A nanobody against a PEBP-like protein from Pleurotus ostreatus

The target, the PEBP-like protein or possibly one domain of it: MQVPDAIPVPLETSIQPQFFLNTTNTTLANGTFVLAIIDPDAPTPQNTSVSQFRHMLGGDFRANATGGLLMNTSAALSDFVPPTPPAGSDPHRYVILLFNQSANFDTNAPPLVNASTPRTNFNISMFASALQLGTPIAGTFFLTGPDNSSTASGAAPSSTAPTAPGSNGAASYGDGKTAGIVSVVTMMILAAAWV

The starting nanobody: QVQLQESGGGLVQAGGSLRLSCAASGRAIIIIGVGWFRQAPGKEREFVAAIVVINDRTKYVDSVKGRFTISRDNSKNTVYLEMNSLKPEDTAVYYCGARTVYHGDTSKADDYDYWGQGTQVTVSS

Backbone model:
Amino acid sequence: MQVPDAIPVPLETSIQPQFFLNTTNTTLANGTFVLAIIDPDAPTPQNTSVSQFRHMLGGDFRANATGGLLMNTSAALSDFVPPTPPAGSDPHRYVILLFNQSANFDTNAPPLVNASTPRTNFNISMFASALQLGTPIAGTFFLTGPDNSSTASGAAPSSTAPTAPGSNGAASYGDGKTAGIVSVVTMMILAAAWV
Amino acid sequence: QVQLQESGGGLVQAGGSLRLSCAASGRAIIIIGVGWFRQAPGKEREFVAAIVVINDRTKYVDSVKGRFTISRDNSKNTVYLEMNSLKPEDTAVYYCGARTVYHGDTSKADDYDYWGQGTQVTVSS
């Protein structure tokens, strides 16, 4: 399973980012999806002995009509766990994948992955195959280092970077209040999904 | 495609032990579960044990619970059936089957896509 090349941008990931599906394909925009966040670089990029680490997994995601924000109507199989690379590690990739949801996902996924299932040594390809999810239709990743700094990835297209529809968390800063940062990640449509 | 090879069968006295192995080759296809089935002469193929690869969850037919253990070794792409306290009624050809899609009930032979050729287990009294 391939992910697009990325240009890192700053991102706050101590809480779950908001994910947006940006597409003009109305059939795709009206679908129901499975969202996964995995770390293939665990515990370090040089020693992937517990790869993949499952940071989030859930179904029943739909893009909202006004902006493509991915929202789920069912509890996640694995709730979001923030990235925490160990001290001394190079940054880890945190890969976000979107799949079309299969007809039997709601019945067959919970017996495979639930809150008690270890998050280490997850195999996203095996999970997708077992549940007939096909290949991912969209994806991106971000990088997080040991000091919990994170940078979002974007597609690395030709030299023209359009006005970025996904923004990194905007800090609003006022005296006497803690700035709230909501990180925004735009999902990149993978080329194989344009069928 | 996937080829499955059973080994480890043989003749053993009642109360003895055997370990069966199921080795998979032909790496183009993701195997998400392995099951052991057995067939005595004149009988239907019977579910023995299964393991779901993604979470190592196991299932056993009641007649073997506490005596048989299914396990796997990721580094060798091999699934084992450890059979202890063997009884004459365990005598059968043992088959491993592999499944590529999760269908819930792991005990249904029709949900297994690939099969080995079988290995004979004979338990003498």

The site lay mainly on two helical stretches of the target, one carrying Asn108, Pro111 and Leu112, the other Ser125, Met126, Phe127, Ser129 and Ala130, with Gln132 on a loop beyond. All three of the binder's CDR loops reached it. Numbering is sequential along each chain and follows no antibody scheme. Every structure and outcome here was computed, and none was measured.

The first variant was Ile30Gly + Ile32Thr, in CDR1. The binder's Ile30 had rested on the target's Ser125, Met126 and Ser129, and Ile32 on Met126 and Ala130. I'd call the pair a heavy loser for predicted binding. No reliable pose emerged, probably because much of the nonpolar cover over Met126 was gone.

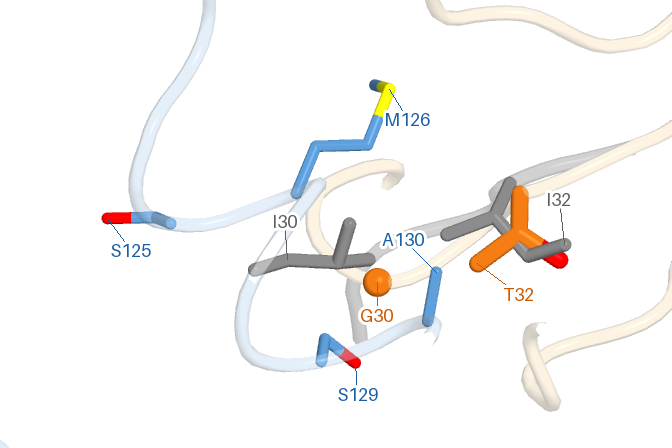
Ile30Gly + Ile32Thr laid onto the earlier pose, with old side chains gray, new ones orange, and target Ser125, Met126, Ser129 and Ala130 blue. Only one of the repeated predictions is pictured each time, with dashes for its possible hydrogen bonds; some don't hold up in repeat predictions, and the text doesn't count them.

Ile32Val + Tyr102His paired a shorter residue 32 with a CDR3 swap. Tyr102 had lain against the target's Asn108, Pro111, Leu112 and Ala130, its backbone hydrogen-bonding to Asn108 and the Ala130 backbone. The pair was predicted to be highly detrimental. Val32 lost Met126, while His102 lost Asn108 and Pro111, suggesting that the smaller side chains fell short.

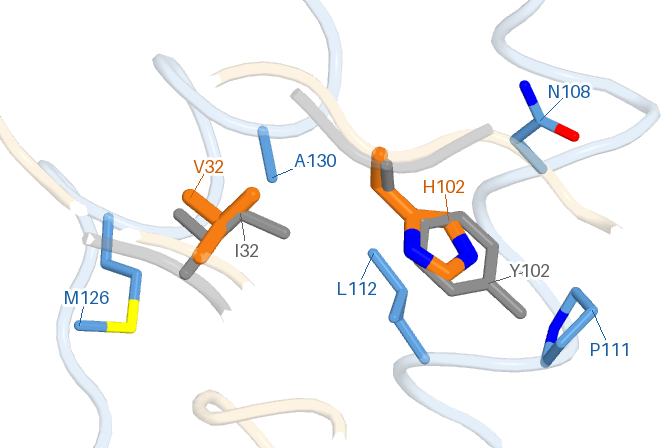
Ile32Val + Tyr102His with target Asn108, Pro111, Leu112, Met126 and Ala130.

Asn55Ser changed a CDR2 residue that had hydrogen-bonded to the target backbone at Pro111 and Leu112. This variant was one to drop, with far worse computed binding. Serine only grazed those residues, presumably too short to bridge them as the amide had, and the binder's Tyr102 lost its bond to target Asn108.

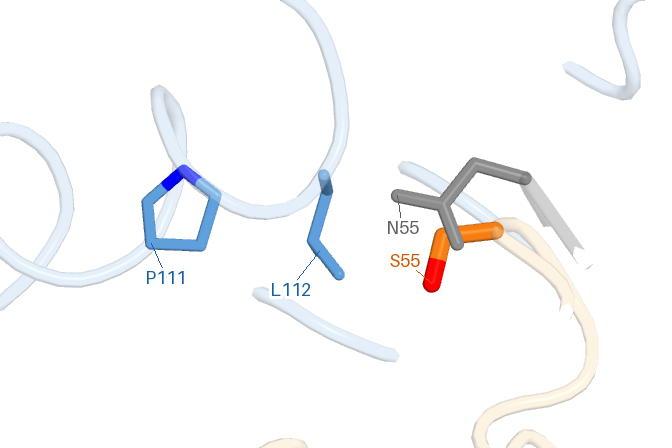
Asn55Ser with target Pro111 and Leu112.

Val53Leu + Val101Asn replaced valines that had touched the target's Met126 and Gln132, respectively. As a result, predicted affinity fell sharply. Leu53 still met Met126 and Asn101 hydrogen-bonded to Gln132, but the binder's Tyr102 no longer packed against target Ala130. The new bond may have come at the cost of how CDR3 sat.

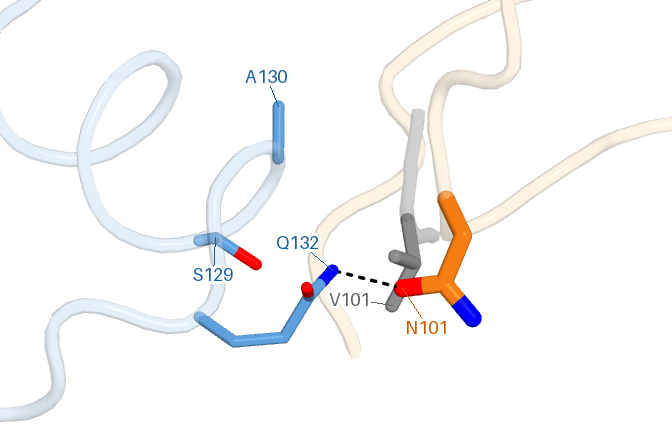
Val101Asn with target Ser129, Ala130 and Gln132.

Ile30Asp + Val101Thr put polar groups where the binder had leaned on the target's Ser125, Met126, Ser129 and Gln132. I'd call it a loser for modelled binding, by a wide margin. The complex had no dependable pose. Burying a charge beside Met126 could be costly, though either swap may have contributed.

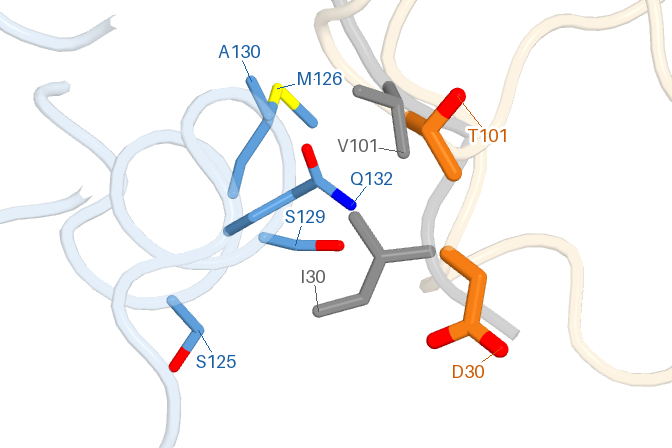
Ile30Asp + Val101Thr laid onto the earlier pose, near target Ser125, Met126, Ser129 and Gln132.

Val53Pro + Tyr102Asn altered the valine on target Met126 and the tyrosine spanning both helices. Applied to this binder, it was predicted to be very harmful. No convincing placement was found. Proline may have distorted CDR2, and asparagine lacks the ring's broad packing surface.

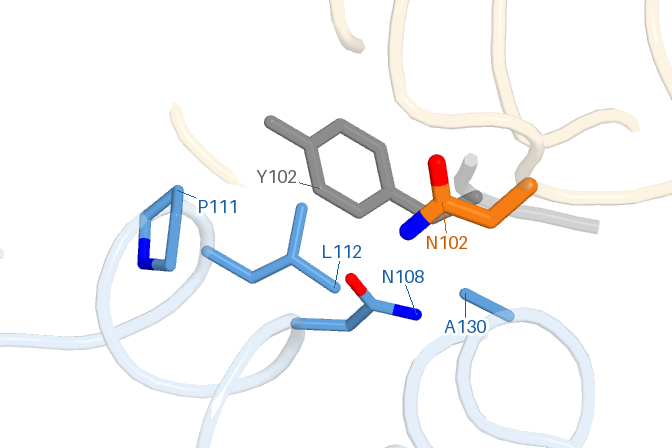
Tyr102Asn with target Asn108, Pro111, Leu112 and Ala130.

Ile32Met changed only the side chain lying on the target's Met126 and Ala130. The variant was a drop, expected to bind far worse, and its pose was uncertain. Methionine is also nonpolar, so I suspect that isoleucine's stiffer, branched shape mattered here.

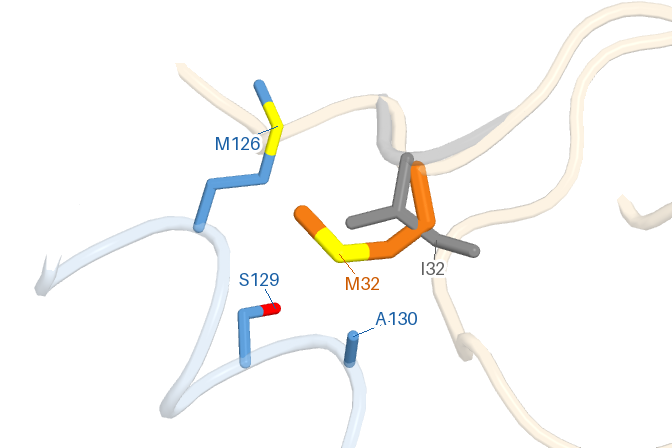
Ile32Met laid onto the earlier pose, near target Met126, Ser129 and Ala130.

Val101Thr, now alone, exchanged a methyl for a hydroxyl on the residue touching target Gln132. Computed affinity decreased steeply. Thr101 kept that contact, but the binder's Asn55 lost its bond to the target's Leu112 backbone. The local contacts did not explain so large an effect.

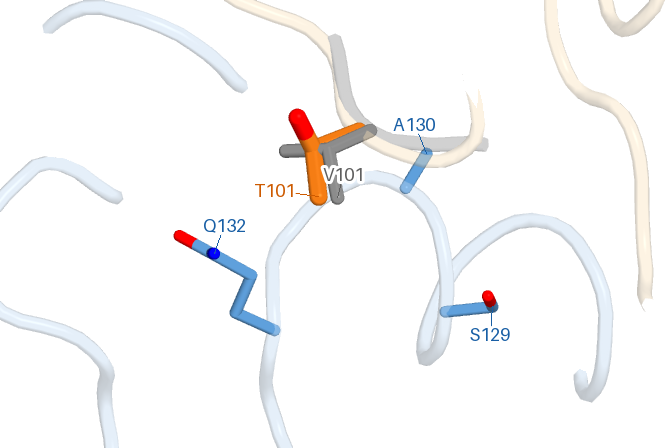
Val101Thr with target Ser129, Ala130 and Gln132.

Val52Thr + Gly104Asn involved residues that had only brushed the target's Leu112 and Asn108, respectively. I'd call this a major predicted loss. Neither new residue held a contact, and hydrogen bonds disappeared from binder Asn55 to target Leu112 and from binder Tyr102 to target Asn108. One or both original residues may have helped to position the loops.

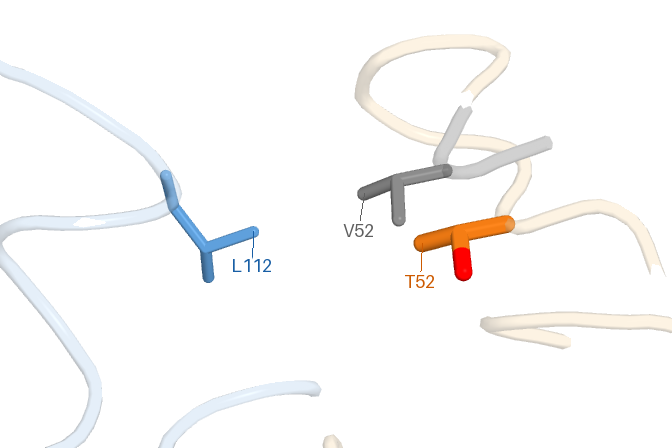
Val52Thr with target Leu112.

His103Met + Gly104Leu put nonpolar side chains at CDR3 positions that had scarcely reached target Asn108. The combination was predicted to be strongly detrimental. It gave no trustworthy pose. Perhaps the loop needed glycine's flexibility, but Gly104 was never swapped alone.

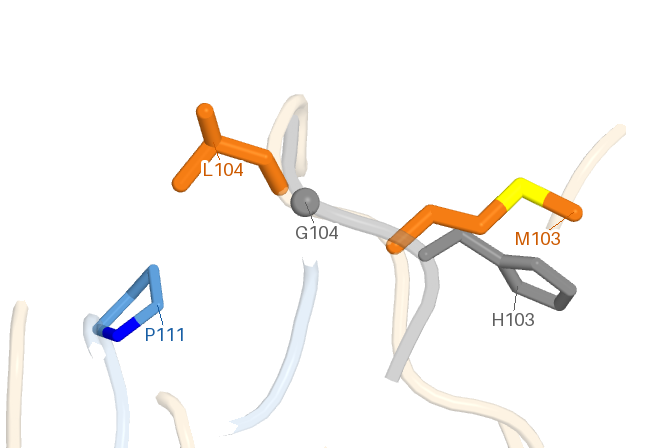
His103Met + Gly104Leu with target Pro111.

Ile54Leu + Arg57Thr lay in CDR2, where Ile54 had nestled among the target's Leu112, Met126 and Phe127, and Arg57 had hydrogen-bonded to the Pro111 backbone. The variant was a keeper, predicted to bind better, and became the best design so far. Leu54 kept the old contacts and also reached target Phe122 and Asn123, while Thr57 merely grazed Pro111. Leucine, branching farther from the backbone, may have fitted better, but neither swap was isolated.

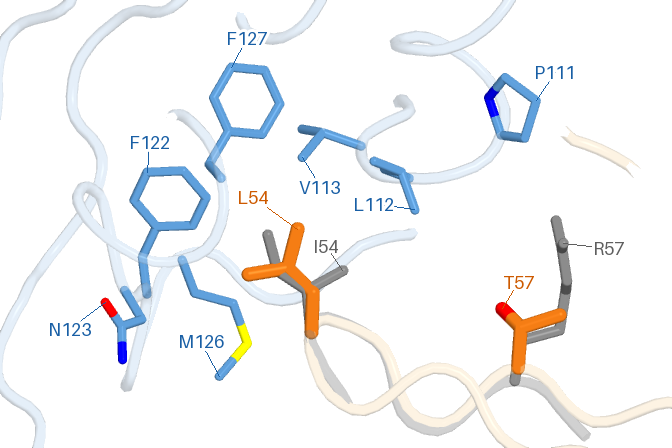
Ile54Leu + Arg57Thr with target Pro111, Leu112, Phe122, Asn123, Met126 and Phe127.

On that new background, Ile32Tyr + Leu54Gln replaced the isoleucine on target Met126 and Ala130 and the leucine lodged by Leu112 and Phe127. Modelled affinity dropped a long way, and no pose was credible. Tyrosine was plausibly too bulky, and glutamine too polar for its hydrophobic neighbours.

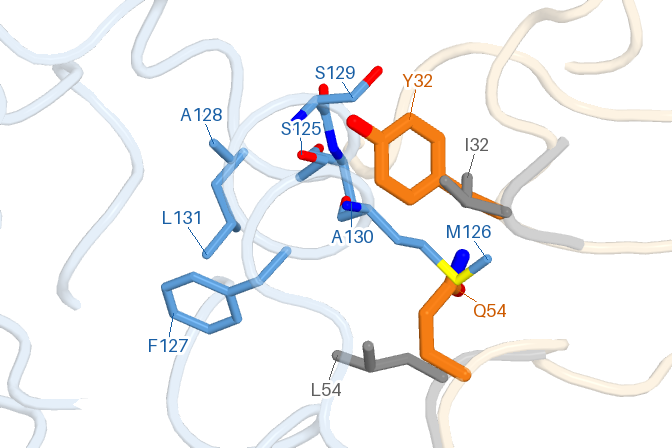
Ile32Tyr + Leu54Gln laid onto the earlier pose, near target Met126, Phe127 and Ala130.

Val53Phe enlarged a CDR2 side chain that had rested on target Met126. I'd call it a winner for predicted binding, and it joined Leu54 and Thr57 in the best design so far. Phe53 had the same partner, so the contacts alone did not explain the gain. Aromatic rings often pack well against methionine, which may have helped.

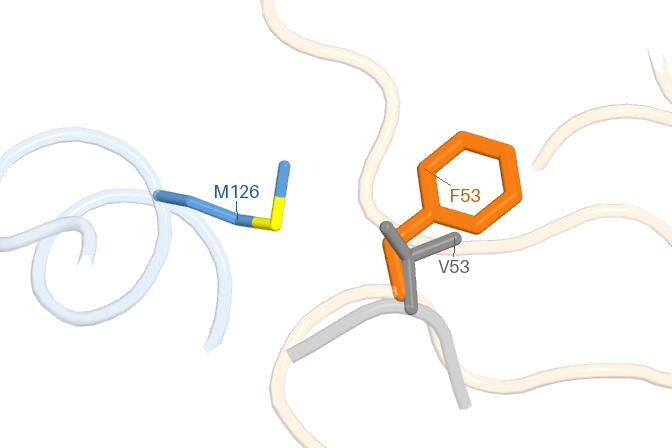
Val53Phe with target Met126.

Leu54Phe put a ring next door, where leucine now touched the target's Leu112, Met126 and Phe127. Applied to this binder, it was predicted to be severely detrimental. Phe54 added target Val113 and Phe122 to those contacts, but the binder's Asn55 lost its bond to Leu112. The extra bulk probably nudged CDR2 out of place.

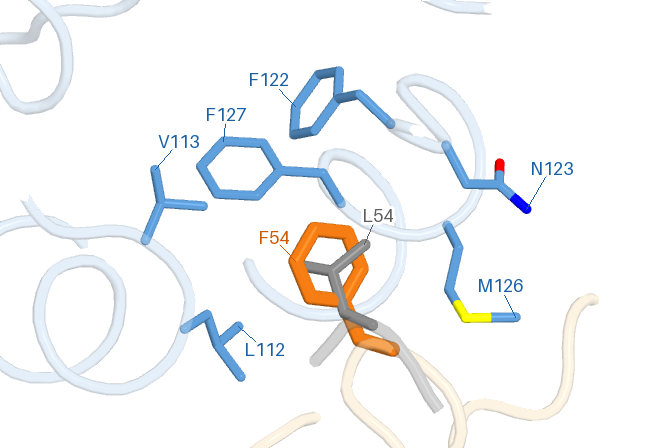
Leu54Phe with target Leu112, Val113, Phe122, Met126 and Phe127.

Tyr102Phe + Lys108Asp removed the hydroxyl from the tyrosine bridging the target's helices and reversed the charge of the binder's Lys108, which had made no lasting contact. This variant was a drop, computed to bind far worse. The nanobody shifted, and neither new residue engaged the target steadily. I could not separate the effects of hydroxyl and charge.

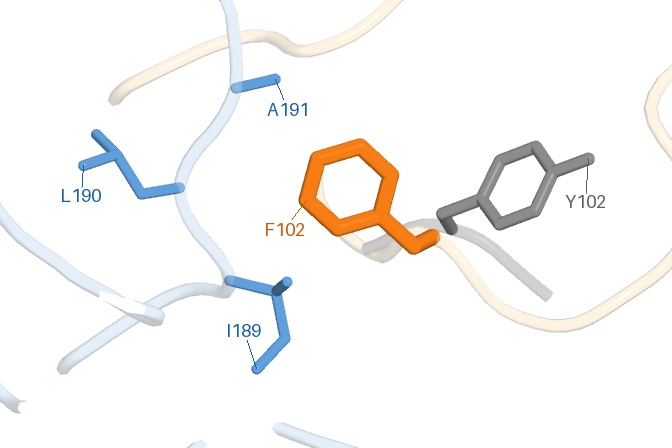
Tyr102Phe, with the old binder laid onto the new pose, near target Ile189, Leu190 and Ala191.

Ile32Val + Tyr102Val shrank side chains that had shared target Ala130, the first also covering Met126 and the second Asn108, Pro111 and Leu112. As a result, expected affinity decreased greatly. The binder found no settled pose, likely because too much packing surface had gone.

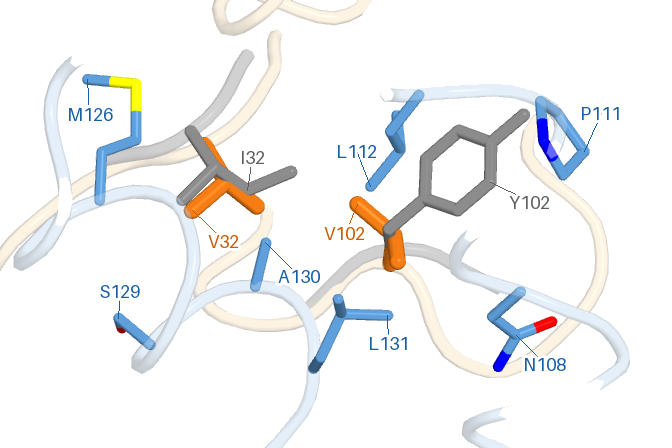
Ile32Val + Tyr102Val with target Asn108, Pro111, Leu112, Met126 and Ala130.

Ile31Trp changed a CDR1 residue that had only skimmed target Met126. I'd call it a big loser for predicted binding. Tryptophan made the same marginal contact, so the interface offered no explanation, although its bulk might have disturbed the loop.

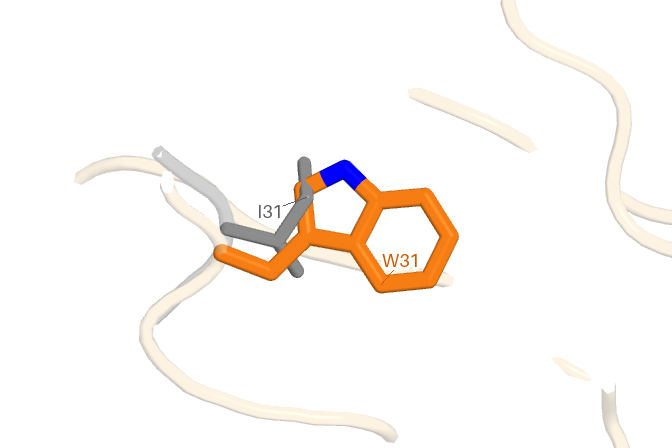
Ile31Trp, with no target residue close enough to draw.

Val101Pro + Tyr102Trp replaced the valine on target Gln132 and the adjoining tyrosine on Asn108, Pro111, Leu112 and Ala130. The pair was predicted to weaken binding greatly. Trp102 preserved the tyrosine's packing partners and backbone bonds, whereas Pro101 hardly reached Ala130 or Gln132. That made proline my first suspect, without clearing tryptophan.

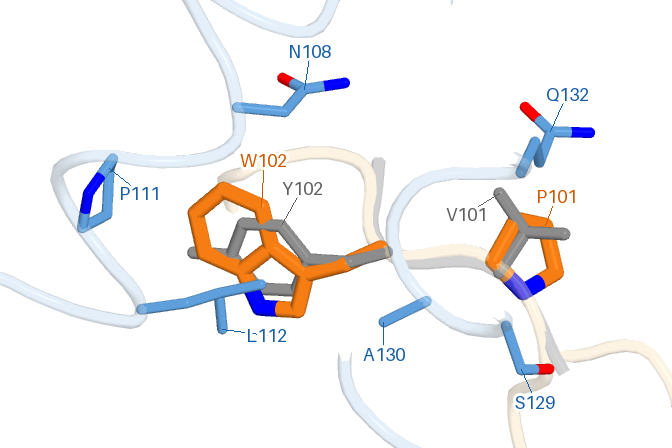
Val101Pro + Tyr102Trp with target Asn108, Pro111, Leu112, Ala130 and Gln132.

The best design overall carried Val53Phe + Ile54Leu + Arg57Thr. It was predicted to bind far better than the start, with a confidently modelled interface that included a hydrogen bond from the binder's Thr100 backbone to target Ser129.

Its sequence: QVQLQESGGGLVQAGGSLRLSCAASGRAIIIIGVGWFRQAPGKEREFVAAIVFLNDTTKYVDSVKGRFTISRDNSKNTVYLEMNSLKPEDTAVYYCGARTVYHGDTSKADDYDYWGQGTQVTVSS

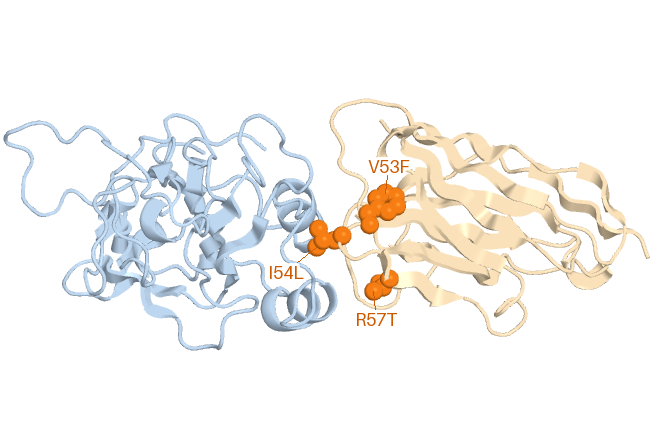
The whole final complex, with the target pale blue, the binder pale orange and the side chains changed from the start as orange spheres.

The predictions favored a binder that surrounded the target's Met126 with well-fitted nonpolar side chains: isoleucines at 30 and 32, phenylalanine at 53 and leucine at 54, the last arriving together with threonine at 57. They also favored asparagine at 55, bonding to the target backbone at Pro111 and Leu112, valine at 101 against target Gln132, and tyrosine at 102 across both helices.

They argued against smaller or more polar residues at the packing positions, though most of that evidence came from paired swaps. Hydrophobic bulk alone was not enough either, since methionine at 32, phenylalanine at 54 and tryptophan at 31 each fared badly. Several poor variants kept or gained a local contact while disturbing the binder's Asn55 or Tyr102, so I would check those hydrogen bonds and that packing after any swap.